# Editing a nanobody against a BrnT family toxin

The target is a bacterial BrnT family toxin.

Target sequence: MEFEWDEEKNTANQRKHQISFEEATEVFCYPTHETVDSRLEYGEERFIVIGRNSKMLILTVVYTEREARIRIISARRANKQEERLYYEYCTQTY

Starting nanobody: EVQLLESGGGEVQPGGSLRLSCAASGFTVSSRTMSWYRQAPGKQREWVSTIGILGITNYAESVKGRFTISRDNAKNTLYLQMSSLRAEDTAVYYCAKGKGFGAVLHPSDYDYWGQGTLVTVKP

This is the structural model for those sequences.
């Protein structure tokens, strides 16, 4: 499984959010909360992931699948509500 | 059409080993989070193990060191190697496919399930 992105968008994302798409891939190494955004009128499923990086920052990452690759669309630090959701999700026993 | 078919269950003595297989069709096993769950009679379905798209594995505490999840992309098959089996491991074992690529934790995050394979550890 490989990651891809638009490098101009990665540069803009780093400038705006201080998060690179390279860093964002780390969320797939740890437990995640994930939601599907399937606005069917446009034909592309997007996934919204809340996860952590290796430095314990909680990130919100948007991605889609392209040709069996993960295309990163955007990445930012999770807001307080998203962080709370993530921790509550991860602490539920199953 | 996505389908998952478990096999390899059976009866085994305590301390024995079994390998479960989950043959997948309609998607590539390496392209999604894949998990094993189990359900003992009269109990809730219980998470056993997960393998994520990066190949990183996670295990329930009750099976750590005894069970190994793996996959064979050429055969499009998920495996659960079980060792040092105990009576409490008796259950129907299910494989499950995640909806996306994240290492999700809850049964509701899985959209396809197999029919299960029974593992019985004799007393």
């Amino acid at each position: 499984m490989e990651f891809e992105w638009d490098e101009e968008k990665n540069t803009a994302n780093q400038r705006k959010h201080q998060i690179s798409f390279e860093e964002a891939t780390e969320v797939f190494c740890y437990p995640t909360h994930e939601t599907v955004d399937s606005r069917l009128e446009y034909g592309e499923e997007r996934f919204i992931v809340i996860g952590r990086n290796s430095k314990m920052l909680i990130l919100t990452v948007v991605y889609t699948e392209r040709e069996a690759r993960i295309r990163i669309i955007s990445a930012r630090r999770a807001n307080k509500q998203e962080e709370r959701l993530y921790y509550e999700y991860c602490t539920q026993t199953y | 059409e996505v389908q998952l078919l478990e096999s390899g269950g059976g009866e085994v003595q305590p301390g024995g080993s079994l390998r479960l297989s989950c043959a997948a069709s309609g998607f590539t096993v390496s392209s999604r989070t894949m998990s094993w769950y189990r359900q003992a009679p009269g109990k809730q379905r219980e998470w056993v193990s997960t393998i994520g798209i990066l190949g990183i594995t996670n295990y329930a505490e009750s099976v750590k060191g005894r069970f190994t999840i793996s996959r064979d992309n050429a055969k499009n098959t998920l495996y659960l190697q079980m060792s040092s089996l105990r009576a409490e491991d008796t259950a129907v074992y299910y494989c499950a496919k995640g909806k996306g690529f994240g290492a999700v934790l809850h049964p509701s995050d899985y959209d396809y399930w197999g029919q299960g394979t029974l593992v019985t550890v004799k007393p």

All structures and binding outcomes here are predictions from a modelled interface, not measurements.

## CDR3 around target Y89, and CDR2

The first candidate is L105G in CDR3 (numbering is sequential along each chain), and it ranks far worse than the starting design. Binder L105 rests against target P31, Y89 and C90, with a backbone hydrogen bond to Y89. With glycine, the nanobody cannot be placed reliably on the target. Losing the hydrophobic side chain while loosening the backbone probably unsettles the loop. The start remains the template, meaning the best design so far, on which each candidate is built.

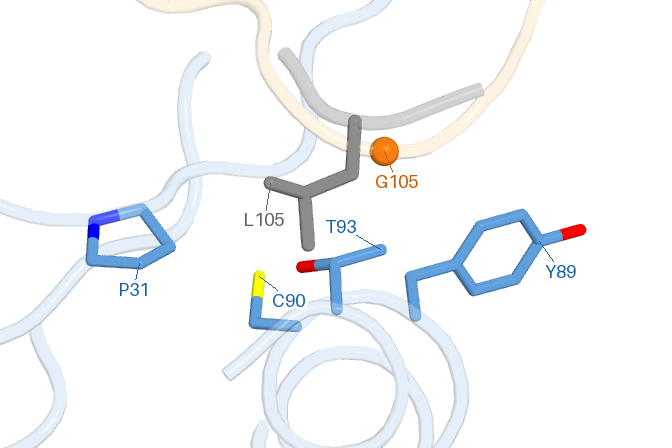
L105G beside target P31, Y89 and C90, with the old side chain in gray, the new residue in orange and target residues in blue. The close-ups each come from a single predicted structure, whose polar contacts are dashed; only those that persist from model to model count as bonds in the text.

Combining I53W, V104T and P107A is also strongly disfavored by the calculation. In the template, binder I53 touches target M1 and I70, binder P107 lies against target Y94, and binder V104 only grazes the surface. The candidate has no dependable bound model. Tryptophan may be too bulky, or losing proline may relax CDR3, but the effects cannot be separated.

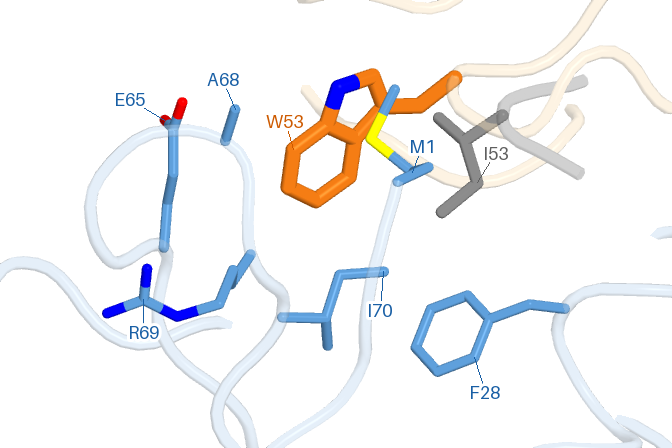
I53W near target M1, F28, E65 and I70.

With H106G, P107T and D109P, the modelled interaction gets much weaker. Binder H106 and D109 both pack against and hydrogen-bond to target Y89, and the histidine also reaches target Q92 and Y94. These edits replace both side chains and the proline beside target Y94, leaving the binding geometry uncertain. The group appears to matter, though no one edit can be blamed.

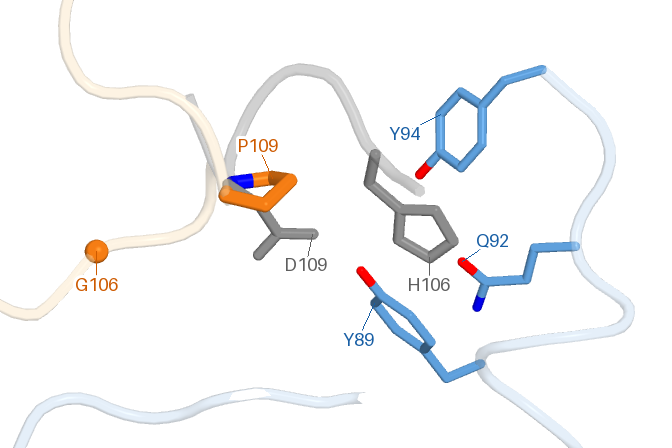
H106G and D109P laid onto the template's pose, with target Y89, Q92 and Y94.

## CDR3 along the target's E34 strand

K99R ranks better and is carried forward. The binder's lysine only brushes target E34 and F47, whereas arginine settles against target V36. An acidic neighbor might suggest a salt bridge, but the modelled gain is packing. Arginine's longer reach and flat guanidinium group plausibly cover this strand better while keeping the positive charge.

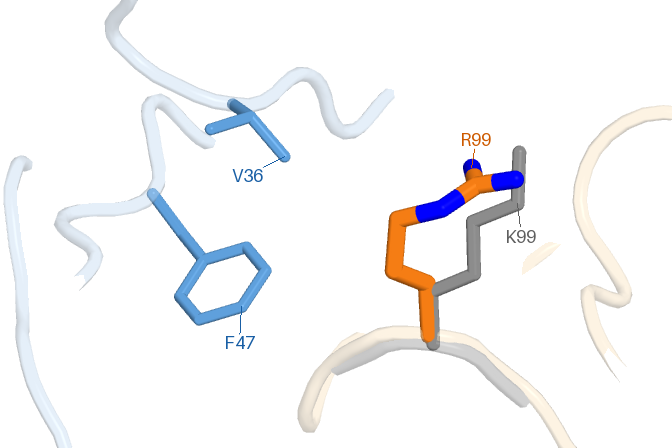
K99R with target V36 and F47.

V104F underperforms the new template by a wide margin in silico. Like valine, the phenylalanine hardly meets target T32, E34 and Y89, so the larger ring buys no packing. Meanwhile binder G100 loses its backbone hydrogen bond to target E34, and binder D109 stops packing against target Y89. Binder I53 picks up target M1, but the added bulk seems mainly to disturb its CDR3 neighbors.

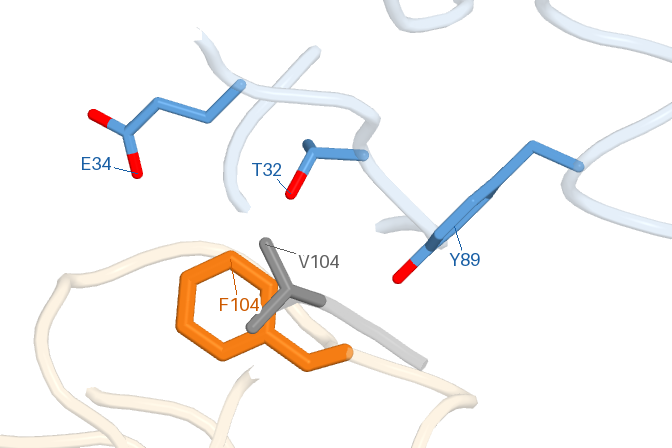
V104F among target T32, E34 and Y89.

The next edit, G102F, is predicted to be very harmful. Binder G102 makes a backbone hydrogen bond to target E34, and the phenylalanine version yields no trustworthy complex. A likely reading is that the main chain runs so close to the target here that a ring has nowhere to go.

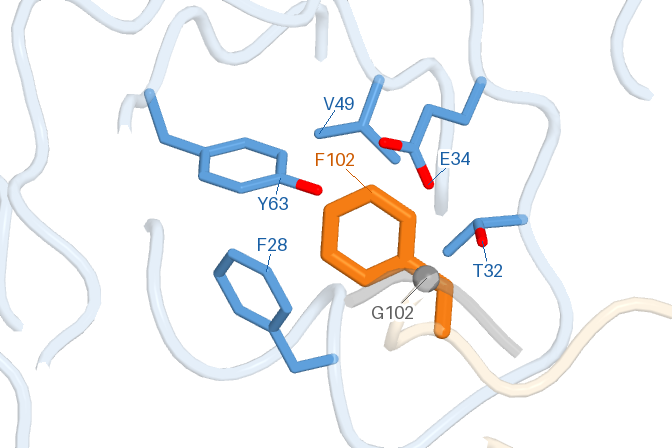
G102F with target F28, T32, E34, V49 and Y63.

D109Y ranks far below the template. The aspartate's hydrogen bond and packing with target Y89 give way to a tyrosine lying against target E34. Binder L105 also loses both its packing and its backbone hydrogen bond to that same Y89, while binder I53 gains target M1. The short carboxylate seems to help hold this stretch of CDR3 around the target's tyrosine, a job the large aromatic does not take over.

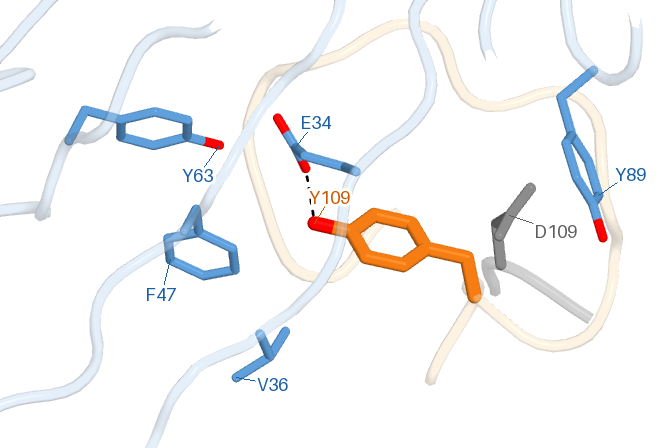
D109Y with target E34, V36, F47 and Y89.

The calculation strongly disfavors G100V. Valine adds packing against target E34 and F47, and binder I53 again gains target M1, but the glycine's backbone hydrogen bond to target E34 disappears. A beta-branched residue restricts backbone angles, so it may prevent a conformation that glycine adopts easily. Extra contact does not necessarily mean a better fit.

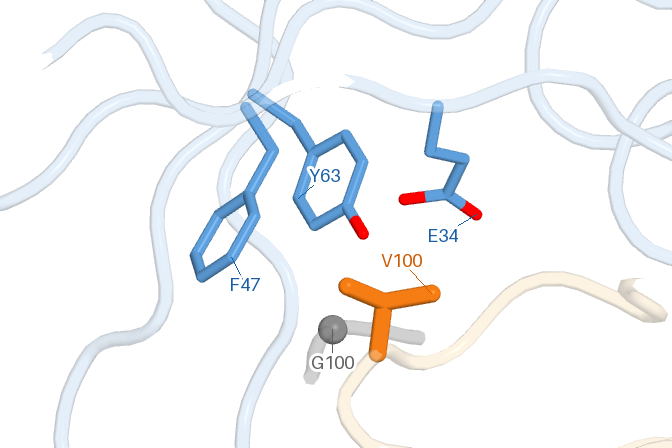
G100V beside target E34, F47 and Y63.

## The target's P31 loop and its surroundings

With A103I, the modelled interaction gets stronger, and the edit joins R99 in the template. Alanine holds target T32 through backbone hydrogen bonding, including a main-chain to main-chain link. Isoleucine keeps this and adds packing against target C29, Y30 and P31. The benefit probably comes from covering a largely nonpolar patch without disturbing the backbone pairing.

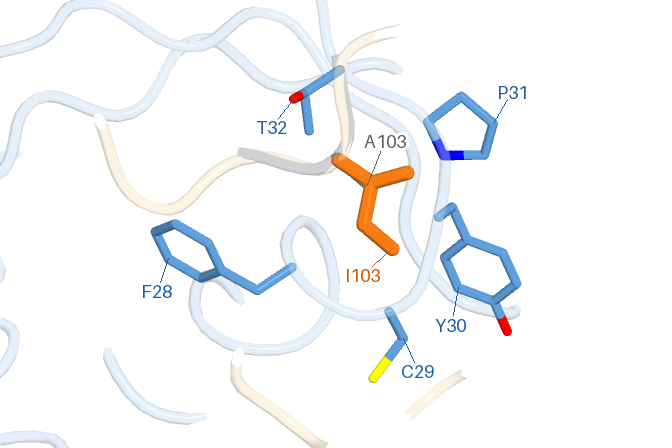
A103I against target C29, Y30, P31 and T32.

L105F is predicted to be harmless, ranking about level with the template, which keeps leucine. Phenylalanine retains the contact with target P31 and the backbone hydrogen bond to target Y89, but gives up packing on Y89 and C90. Binder H106 loses target Y94, and binder G100 loses its bond to target E34. The contacts do not explain why this costs so little. They do caution against blaming earlier drops on the G100 bond alone.

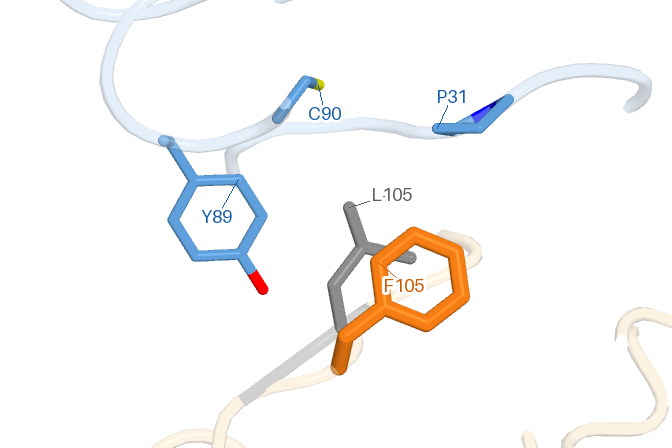
L105F with target P31, Y89 and C90.

G102L ranks far worse. Leucine finds contacts with target F28, E34 and V49, at the expense of the glycine's backbone hydrogen bond. The changes spread to other loops: binder R32 loses its salt bridge to target E65, and binder I53 and L54 come away from target I70 and F28, respectively. New contacts from binder Q44 to target Y94 and binder L54 to target M1 suggest that the whole nanobody shifts to make room.

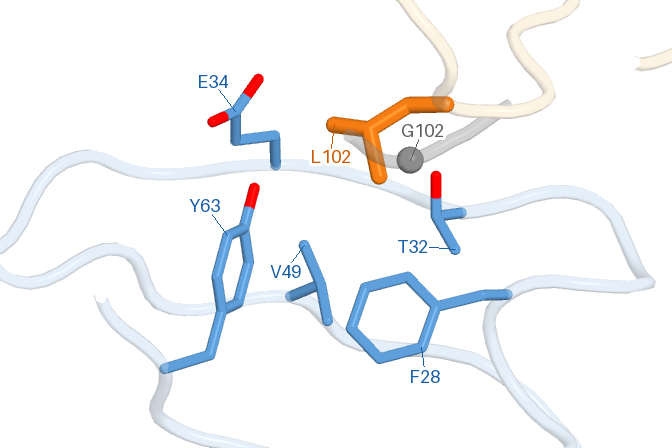
G102L among target F28, E34 and V49.

A candidate carrying S30M, S31W and I103V underperforms in silico. In CDR1, methionine only skims target M1, as serine did, while tryptophan gains packing on target M1 and A68. Valine keeps the backbone bonding to target T32 and touches Y30 and P31, but no longer reaches C29. Elsewhere, binder L54 picks up target C29 and binder H106 bonds to the backbone of target Q92. The shorter side chain at 103 may contribute to the drop, although either CDR1 edit could too.

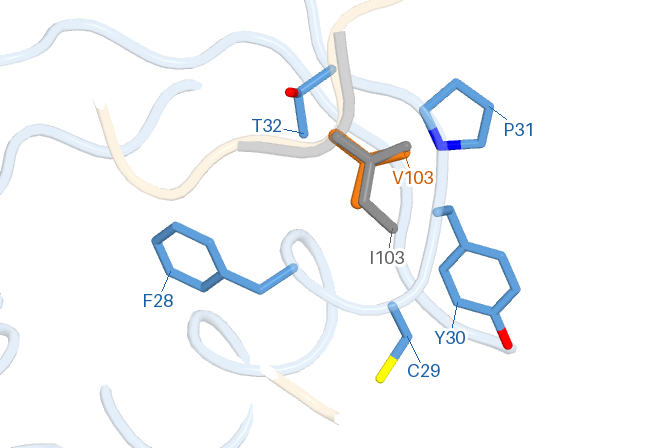
I103V beside target C29, Y30, P31 and T32.

Together, I56G, G102S and I103A make the modelled interaction much weaker. Glycine removes binder I56's contact with target C29, and alanine gives up the packing across target C29, Y30 and P31. Serine looks well connected, hydrogen-bonding to target T32 and E34 and touching F28 and V49, yet neighboring binder F101 loses target F28. Undoing the helpful isoleucine probably costs something, and even serine may crowd position 102, but this candidate isolates neither effect.

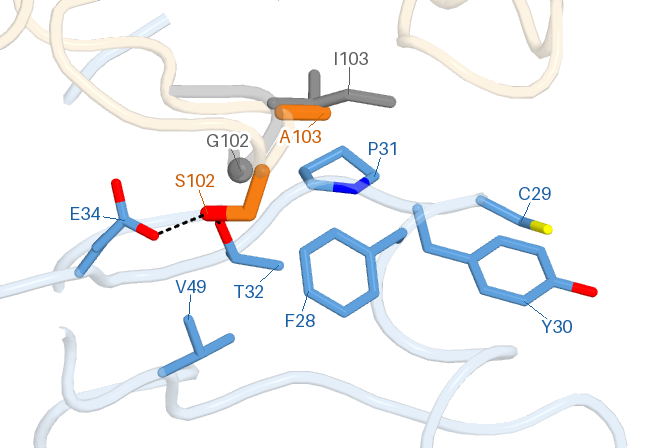
G102S and I103A with target F28, C29, P31, T32, E34 and V49.

## Around target E65 and F28, and across CDR3

The combination of V29F, F101A and L105F outperforms the template in silico, and all three edits are carried forward. Binder position 29 has no persistent target contact before or after. Alanine at 101 keeps target F28 and Y63, including the backbone hydrogen bond to Y63, but releases M1, E65 and I70. CDR1 now engages there: binder T28 hydrogen-bonds to target E65 and touches A68, and binder S31 also meets target E65. Binder F105 lies against target P31 and Y94, while binder P107 loses Y94. Removing the ring at 101 may make room for CDR1, though this result alone cannot assign credit.

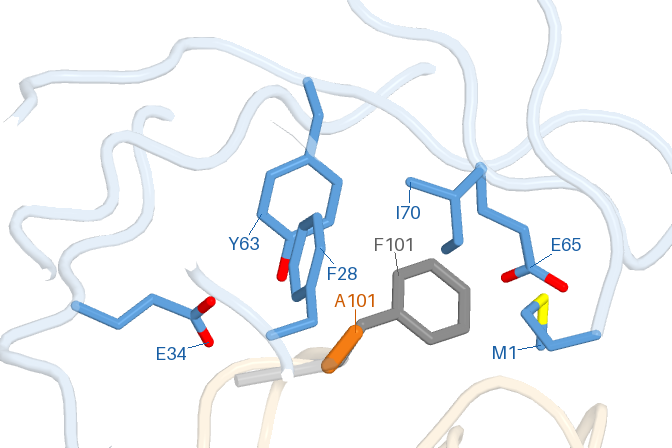
F101A with target M1, F28, Y63, E65 and I70.

The reversal A101F ranks worse, so alanine stays. The restored ring regains target E65 and I70, but binder T28 and S31 lose their new contacts. Because only one residue changes, this shows that alanine is favored at 101 in the present background. Phenylalanine and CDR1 appear to compete for the space around target E65, whose carboxylate is probably better served by a threonine hydroxyl than by a nonpolar ring.

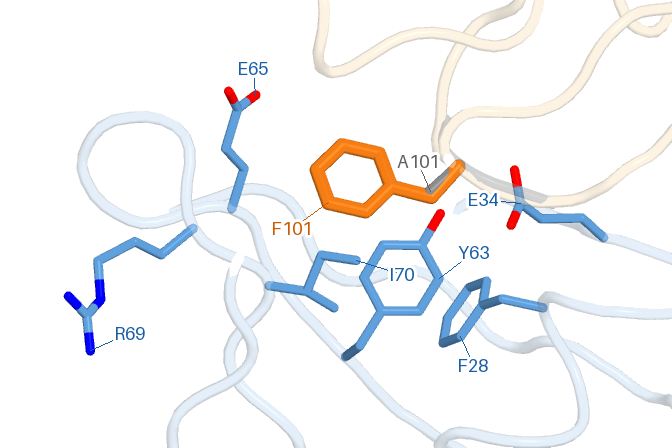
A101F near target F28, Y63, E65 and I70.

As a set, L54W, F105Y and H106R are predicted to be harmful. Tryptophan keeps target F3 and F28, trades M1 for C29, and hydrogen-bonds to the backbone of target T25. Tyrosine preserves the phenylalanine's contacts and adds target T93. Arginine still leans on target Y89, but replaces the histidine's bond to that backbone with one to target Q92. Losing the Y89 bond might matter, but these mixed changes offer no clear explanation.

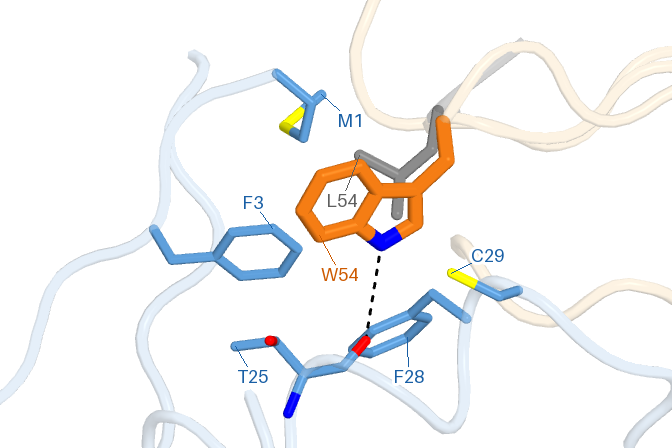
L54W with target M1, F3, T25, F28 and C29.

The candidate with R32N, G100Y and I103A is heavily disfavored by the calculation. Asparagine, shorter and neutral, loses the salt bridge to target E65. Tyrosine exchanges the glycine's backbone bond for packing on target E34, T35 and F47, and alanine uncovers target C29, Y30 and P31. Binder T28 also loses its bond to target E65, and binder R99 and F105 part from target V36 and Y94, respectively. The result agrees with the single edits at 100 and 103, leaving the salt bridge's own contribution unknown.

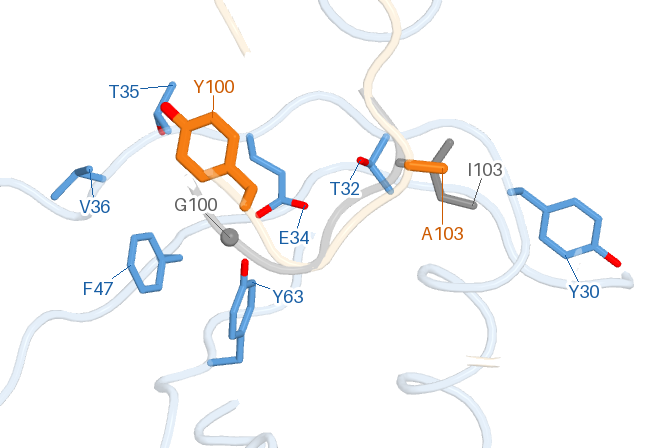
G100Y and I103A with target Y30, T32, E34, T35 and F47.

## What this target wants from a binder

The best design carries V29F, K99R, F101A, A103I and L105F. It ranks far better than the start, and its interface is predicted with confidence.

Final nanobody: EVQLLESGGGEVQPGGSLRLSCAASGFTFSSRTMSWYRQAPGKQREWVSTIGILGITNYAESVKGRFTISRDNAKNTLYLQMSSLRAEDTAVYYCAKGRGAGIVFHPSDYDYWGQGTLVTVKP

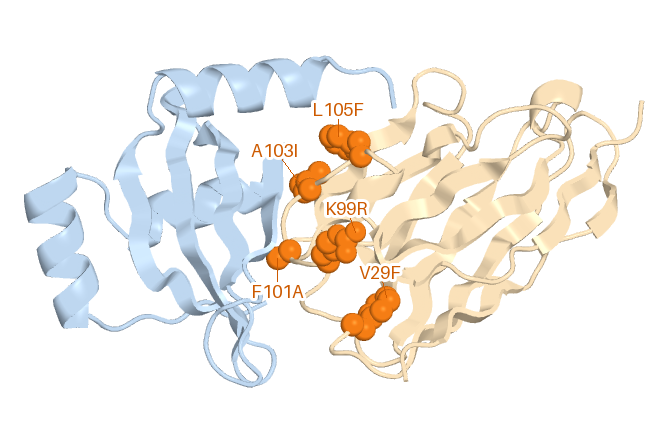
The whole final complex, with the target in pale blue, the binder in pale orange and side chains that differ from the start as orange spheres.

The predictions favor a CDR3 whose backbone lies close to target T32, E34 and Y63. That means glycine at binder positions 100 and 102 and, in the final background, alanine at 101. Larger side chains pay off on either side of this stretch: arginine at 99 against target V36, and isoleucine at 103 across target C29, Y30 and P31.

Around target Y89, the calculation favors a substantial hydrophobic residue at binder 105, either leucine or phenylalanine, and a hydrogen-bonding aspartate at 109. Binder H106 bonds there too. Target E65 is met by polar and positive groups from binder T28, S31 and R32, while the aliphatic binder residues I53, L54 and I56 cover target M1, F3, F28 and C29. Support for H106 and these CDR1 and CDR2 residues is less direct, since none is edited alone.

The predictions argue against bulk at binder 100 or 102, phenylalanine at 104, tyrosine at 109 and glycine at 105. They favor added packing where it leaves the close backbone fit and the surrounding polar contacts intact.